Scientist: An isoleucine stands out at this site, a hydrophobic side chain between a glutamate and a lysine in a strand near the target's C-terminus. The target is bacterial aspartate 1-decarboxylase, and the binder is a nanobody, numbered sequentially along its chain.

Target: MQRNMLRAKLHRATVTQADLDYEGSCGIDEDLLDAADMREYEKIELYNVNNGERFSTYIIKGKRGSGEISLNGAAARRAHVGDKLIICTYAPMNEEEVANYKPKIVLLGDGNRIKEIKAV

Starting nanobody: QVQLQESGGGLVQSGGSLRLSCAASRNIDKFFFLGWYRQAPGNQRELVASIFSDGSTKYVDSVKGRFTISRDIAENTVYLQMNSLNPEDTAVYYCKGILTEGGGNHSYWGKGTQVTVSS

Structure prediction before any mutation:
């Protein structure tokens, strides 16, 4: 039996760009990807704290060290610059994997600075 | 300002082992992420192994079971133990750290150390 488990989360990421005319995706600073153990083209679920929108897209690499969280294409209609997002990845896991698993949770502060990486 | 300095590279025959060290000029327990990357000629720099502030580790599939990342907080050093080396592991190995200071997150890179695996 497979369970779809929270694998990683960027908590309260601030939207830095929203570009309706660019190809759809979510650009994420490569340093944030490293810290959250996330990969380019991984599917993400995004929850907008400011307006309640929930949507999904995939990751593209953003400029390293920039603090970038950009929403492109249709996703840009779901948020404004400055909005706070909860960005999650999920993965299917069997019961053995679930028993030995810990999600990677990264708490962000102002300017998308890393505040903490939580162990669960 | 943080400085990272790699050491321990060199020439080793296939099947051999090397241990890389990355000495930091700042307390390494303040880094949210510490990682080893490698770059072979003509290729992009790729992440090989990482250790996070919570002590957890991750590896790319090509090195799982052969490489081990660790840290010694007292010595301000991150290690990469590389066992069962093969010629495809030949590359310049770079240490990287990420910490928060001033107005944002900053990544710091070492200058690299050459690892050459002969057949």

How do they meet?

Colleague: That isoleucine is the target's Ile117. The binder's Phe32 lies against its strand, and CDR3 hydrogen-bonds to the backbone nearby. Binder Lys96 pairs with target Asp31 and Asp34, binder Lys58 with Asp37, and binder Asp54 with Lys104. All the structures and outcomes here are computed predictions about the interface, not measurements.

Scientist: What does G102R do in CDR3?

Colleague: Predicted affinity is about the same. The glycine's backbone hydrogen-bonds to target Arg113, whereas the arginine makes no lasting contact, so that bond seems dispensable. The starting design stays.

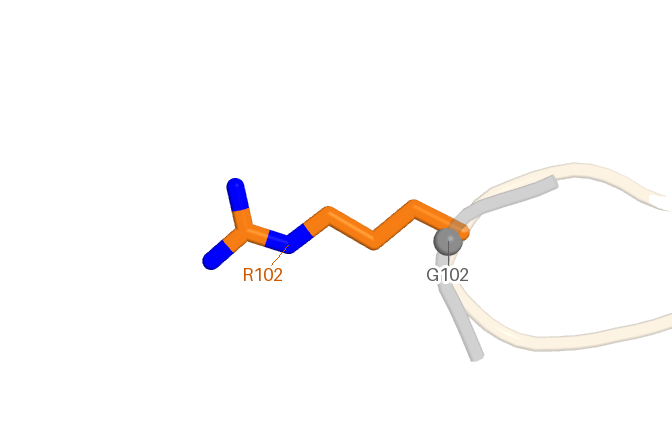
G102R, with no target residue near enough to draw; close-ups show the old side chain in gray, the new in orange and target residues in blue. Throughout, dashed lines are the polar contacts of just the one model drawn; only those that persist from model to model count as bonds in the text.

Scientist: And N105F, in the same loop?

Colleague: It ranks far worse. Asn105 hydrogen-bonds to the backbone of target Asn112 and Ile114 and rests against Arg113 and Ile114. With phenylalanine, the complex cannot be placed reliably. The ring is probably too bulky, and it cannot replace the amide's hydrogen bonds.

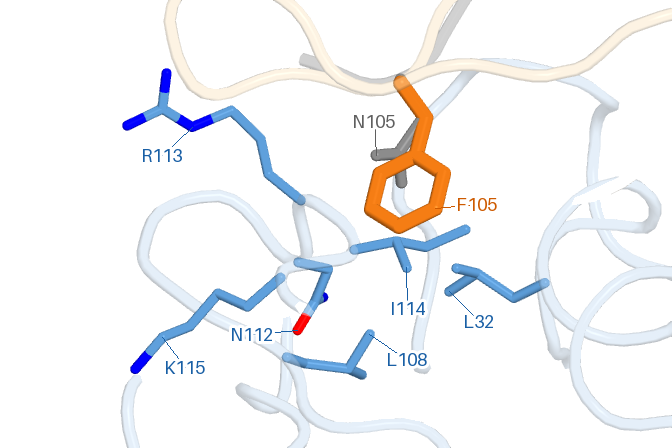
N105F overlaid on the earlier pose, near target Asn112, Arg113 and Ile114.

Scientist: How does K58R fare in CDR2?

Colleague: Predicted affinity rises. Arginine keeps the lysine's contact and salt bridge with target Asp37, though it comes near the like charge of target Lys104. Its broad guanidinium group may suit the carboxylate better, but the contacts alone don't explain the gain. This becomes the best design so far.

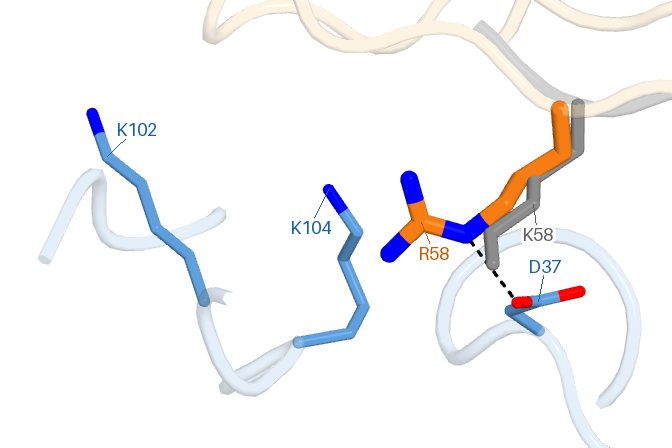
K58R with target Asp37, Lys102 and Lys104.

Scientist: What if G103S is added in CDR3?

Colleague: The ranking hardly moves. Glycine grazes target Asp110 and Arg113, and serine only Arg113. The backbone bond from binder Gly102 to Arg113 reappears, with no evident benefit. Serine is not kept.

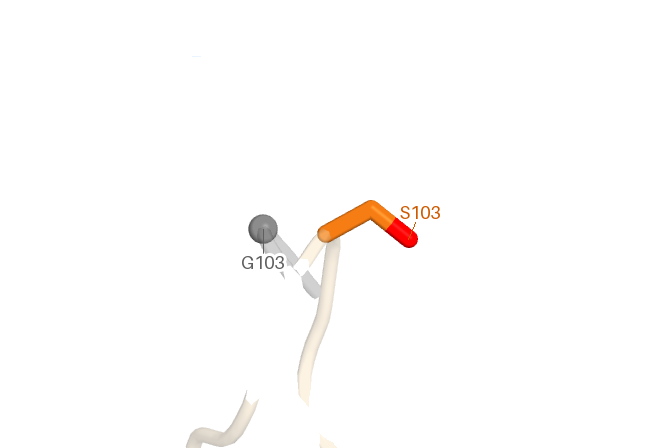
G103S, with no target residue close enough to show.

Scientist: What about F32L in CDR1?

Colleague: It is predicted to diminish binding sharply. Phe32 covers the target strand from Ile114 to Ile117, and the leucine design has no dependable placement. Leucine is hydrophobic too, but presumably lacks the broad, flat face this stretch needs.

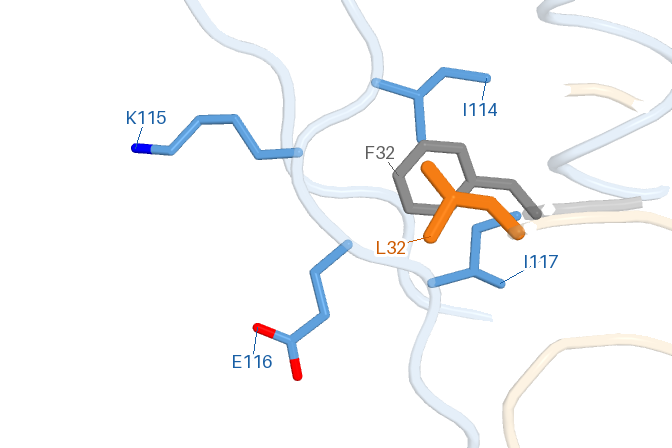
F32L beside target Ile114, Lys115, Glu116 and Ile117.

Scientist: And F52Y in CDR2?

Colleague: That is predicted to be tolerated, with no real gain. Phe52 touches target Ala35, Asp37, Lys104 and Ile117. Tyrosine loses Asp37 but hydrogen-bonds to the backbone of Asp34, apparently an even trade. Phenylalanine stays.

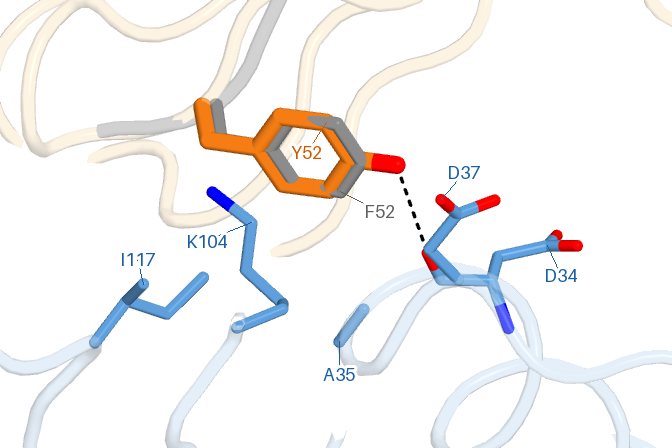
F52Y among target Asp34, Ala35, Asp37, Lys104 and Ile117.

Scientist: How does F33Y/S53A/S107D do across the three CDRs?

Colleague: Predicted affinity falls steeply, and the binding arrangement becomes uncertain. Beforehand, Phe33 leans on target Asp34, Ser53 brushes Ile117 and Ser107 hydrogen-bonds to Asp31. An aspartate facing Asp31 could be repelled, but no one substitution can be singled out.

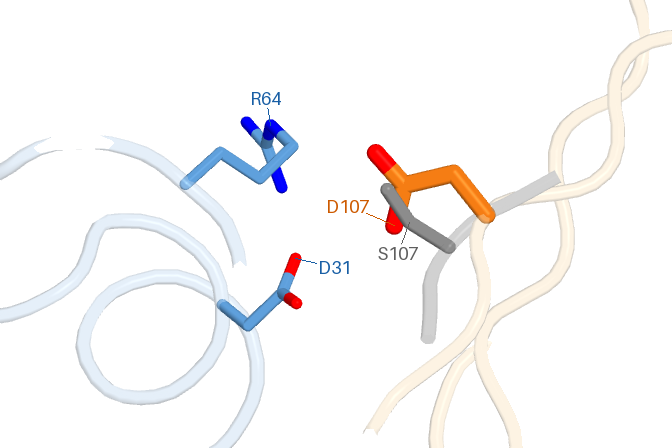
S107D with target Asp31 and Arg64.

Scientist: What happens with I98R in CDR3?

Colleague: The design ranks much worse. Ile98 sits against target Asp31, and with arginine no trustworthy pose emerges. Although the helix there is acidic, a long, charged side chain may not fit where a compact one does.

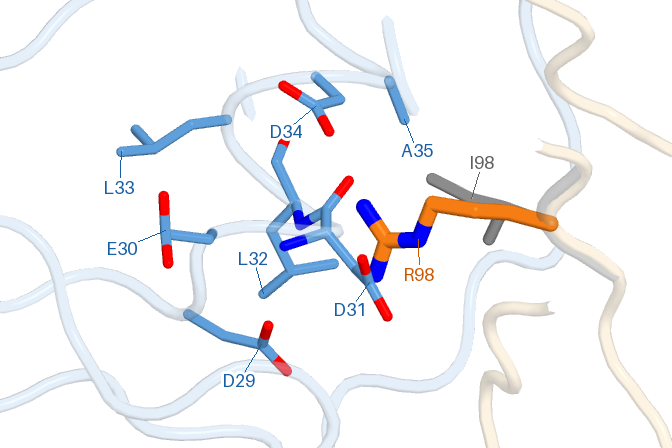
I98R overlaid on the earlier pose, beside target Asp29 through Ala35.

Scientist: And F52Y/S53G/R58W, all in CDR2?

Colleague: The combination is predicted to be very damaging, and the model finds no convincing complex. Tyr52 is tolerated alone, which points toward the other two substitutions or their interplay. Tryptophan cannot form Arg58's salt bridge with target Asp37, and glycine may loosen the loop.

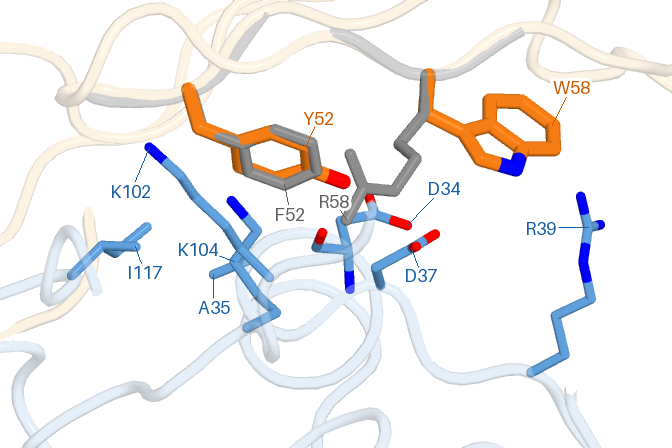
F52Y and R58W overlaid on the earlier pose, near target Asp34, Asp37 and Lys104.

Scientist: What does F52P/S53A/I98L give?

Colleague: A large fall in predicted affinity. Pro52 only skims target Lys104 and Ile117, and Ala53 loses serine's faint contact with Ile117. Leu98 keeps Asp31 and adds Ile114. Losing the aromatic ring is a plausible cause, though the three effects can't be separated.

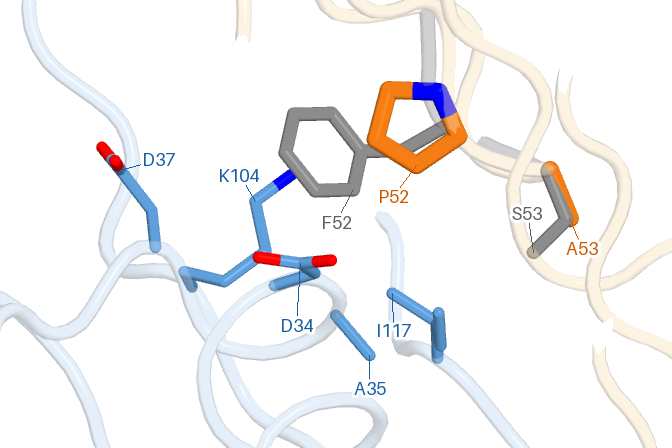
F52P and S53A near target Ala35, Asp37, Lys104 and Ile117.

Scientist: How about T100W in CDR3?

Colleague: It ranks far below the best design so far. Thr100 rests against target Arg113 and hydrogen-bonds to the backbone of Ile114. Tryptophan leaves the pose unresolved, probably because so large a ring cannot sit that close to the strand.

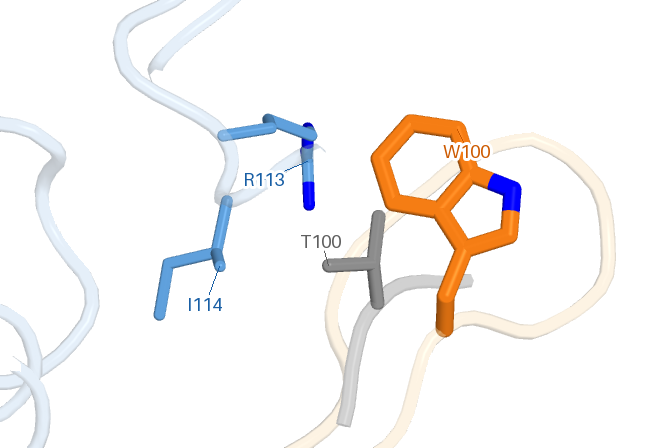
T100W with target Arg113 and Ile114.

Scientist: And D54S in CDR2?

Colleague: Predicted affinity drops a long way. Asp54 forms a salt bridge with target Lys104 and touches Ala119, while the serine design cannot be positioned with confidence. The negative charge seems to matter in this arrangement.

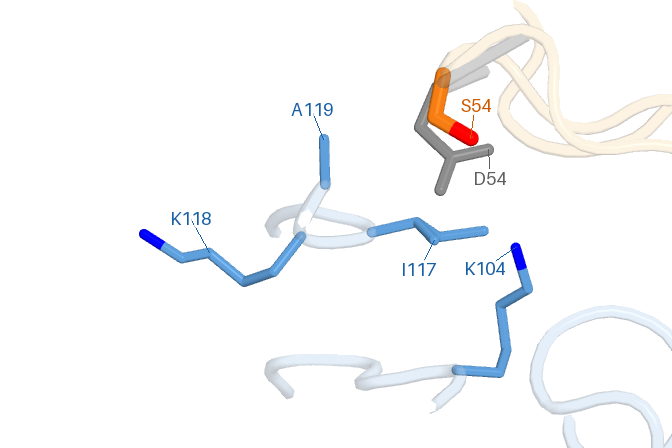
D54S overlaid on the earlier pose, near target Lys104, Ile117, Lys118 and Ala119.

Scientist: What does F32W do in CDR1?

Colleague: It ranks about level. Tryptophan covers the same stretch as phenylalanine, target Ile114 to Ile117, while binder Phe52 loses touch with Ile117. The larger ring appears to fit without adding anything, so it is not carried forward.

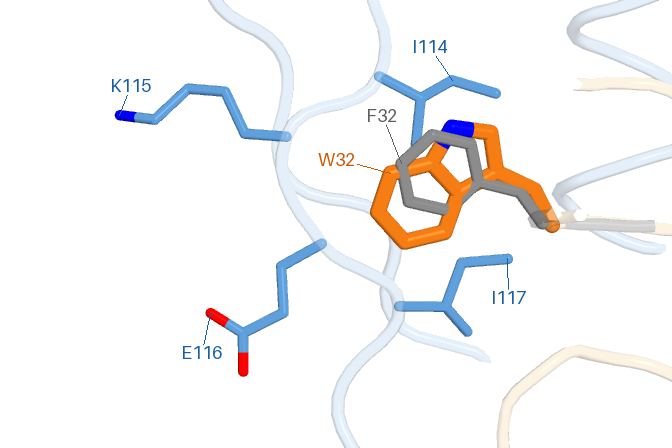
F32W along target Ile114 to Ile117.

Scientist: And F32Y?

Colleague: That is predicted to diminish binding greatly. Tyrosine gains hydrogen bonds to the backbone of target Ile114 and Lys115 but loses contact with Glu116. Perhaps satisfying the hydroxyl displaces the ring, though the contacts hardly explain so large a loss. Extra hydrogen bonds need not improve a design.

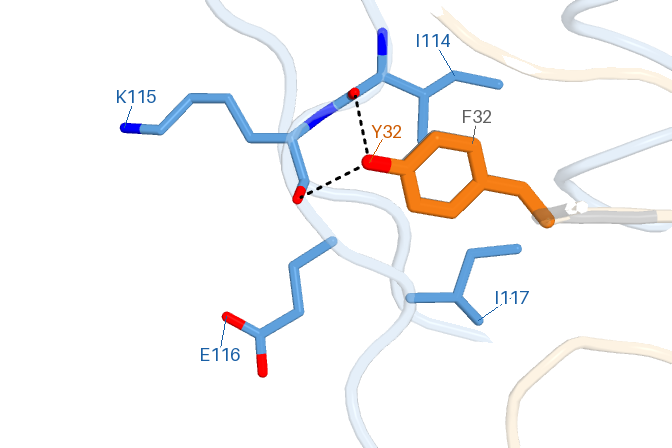
F32Y against target Ile114, Lys115, Glu116 and Ile117.

Scientist: What about F33W, next door?

Colleague: It is predicted to boost binding. Phenylalanine touches only target Asp34, whereas tryptophan also reaches Ala35 and hydrogen-bonds to Asp34's backbone. The indole's wider face and NH donor likely outweigh binder Phe52's lost contact with Ile117. With K58R, it makes the best design so far.

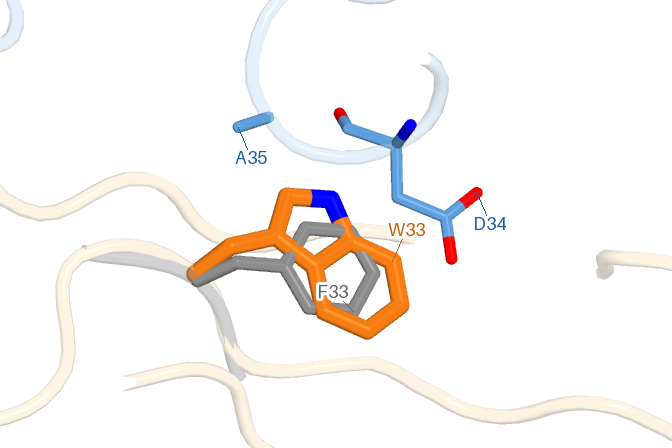
F33W with target Asp34 and Ala35.

Scientist: How does R58Y fare on that background?

Colleague: It ranks much worse, with no credible docked position. Arg58 has its salt bridge with target Asp37 and here also hydrogen-bonds to the backbone of Lys102. Lysine and arginine both support a pose, while tyrosine and the tryptophan-containing design do not, suggesting that positive charge matters here.

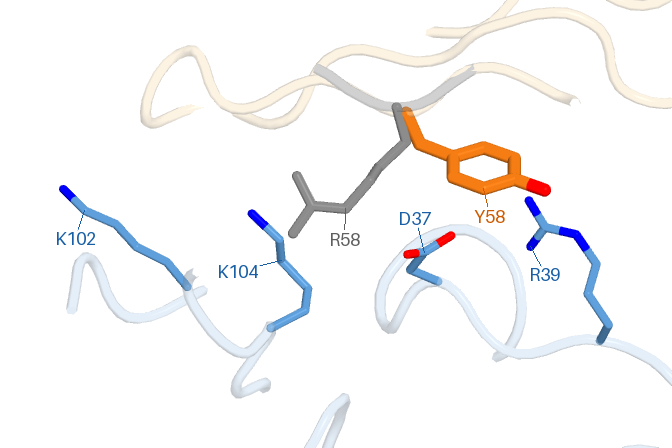
R58Y overlaid on the earlier pose, near target Asp37, Arg39, Lys102 and Lys104.

Scientist: And K96L/G103D/G104R in CDR3?

Colleague: Together they are predicted to be advantageous, and they are kept. Lys96 forms salt bridges with target Asp31 and Asp34 but lies near the like charge of Arg64; leucine gives all that up and just brushes Asp34. Asp103 lightly touches target Arg113, where glycine has no stable contact. Binder Arg104 trades glycine's glancing contact with Arg113 for a hydrogen bond to the backbone of target Gly65.

The pose also shifts. Binder Trp33 leaves Asp34 and Ala35 for target Lys104 and Ile117, and framework Tyr37 gains a hydrogen bond to target Asp37. The improvement may come from this reseating, and no single substitution can take the credit.

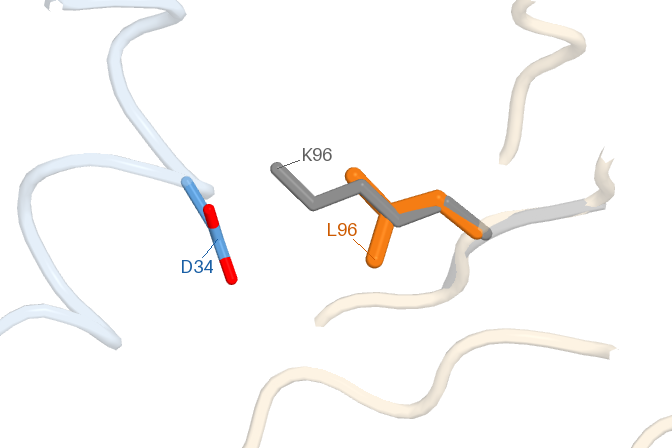
K96L near target Asp34, with the old binder overlaid on the new pose.

Scientist: Which design is best overall?

Colleague: That one, carrying F33W/K58R/K96L/G103D/G104R. It ranks far better than the start, and its interface is confidently predicted.

Final nanobody: QVQLQESGGGLVQSGGSLRLSCAASRNIDKFFWLGWYRQAPGNQRELVASIFSDGSTRYVDSVKGRFTISRDIAENTVYLQMNSLNPEDTAVYYCLGILTEGDRNHSYWGKGTQVTVSS

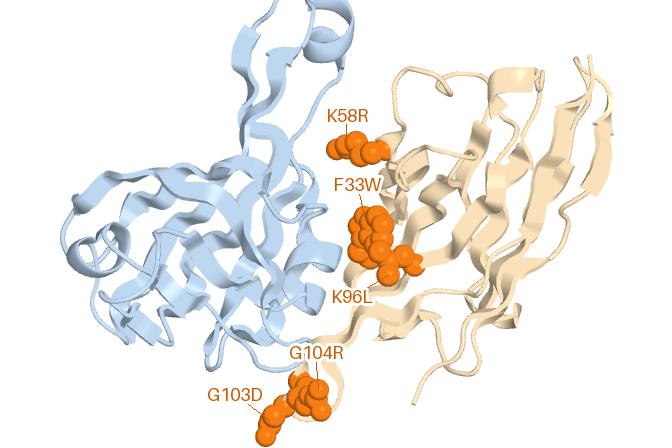
The final complex, with the target pale blue, the binder pale orange and side chains that differ from the start as orange spheres.

Scientist: So what does this target want from a binder?

Colleague: The predictions favor hydrophobic cover around target Ile117, which binder Phe32, Trp33, Phe52 and Ile98 all touch in the final pose. They favor phenylalanine or tryptophan at 32, tryptophan at 33, an aromatic ring at 52 and a compact aliphatic side chain at 98. Beside target Arg113 and Ile114, they favor small polar residues: Thr100, and Asn105 with its bonds to the backbone.

The target's Asp31, Asp34 and Asp37 end up met by neutral hydrogen-bond donors, the binder's Ser107, Trp109 and Tyr37. Arginine at 58 and aspartate at 54 are favored in the earlier pose, although neither keeps its salt bridge after the shift. Positions 102 and 103 look more forgiving.

The predictions argue against leucine or tyrosine at 32, serine at 54, tyrosine at 58, arginine at 98, and bulky rings at 100 or 105.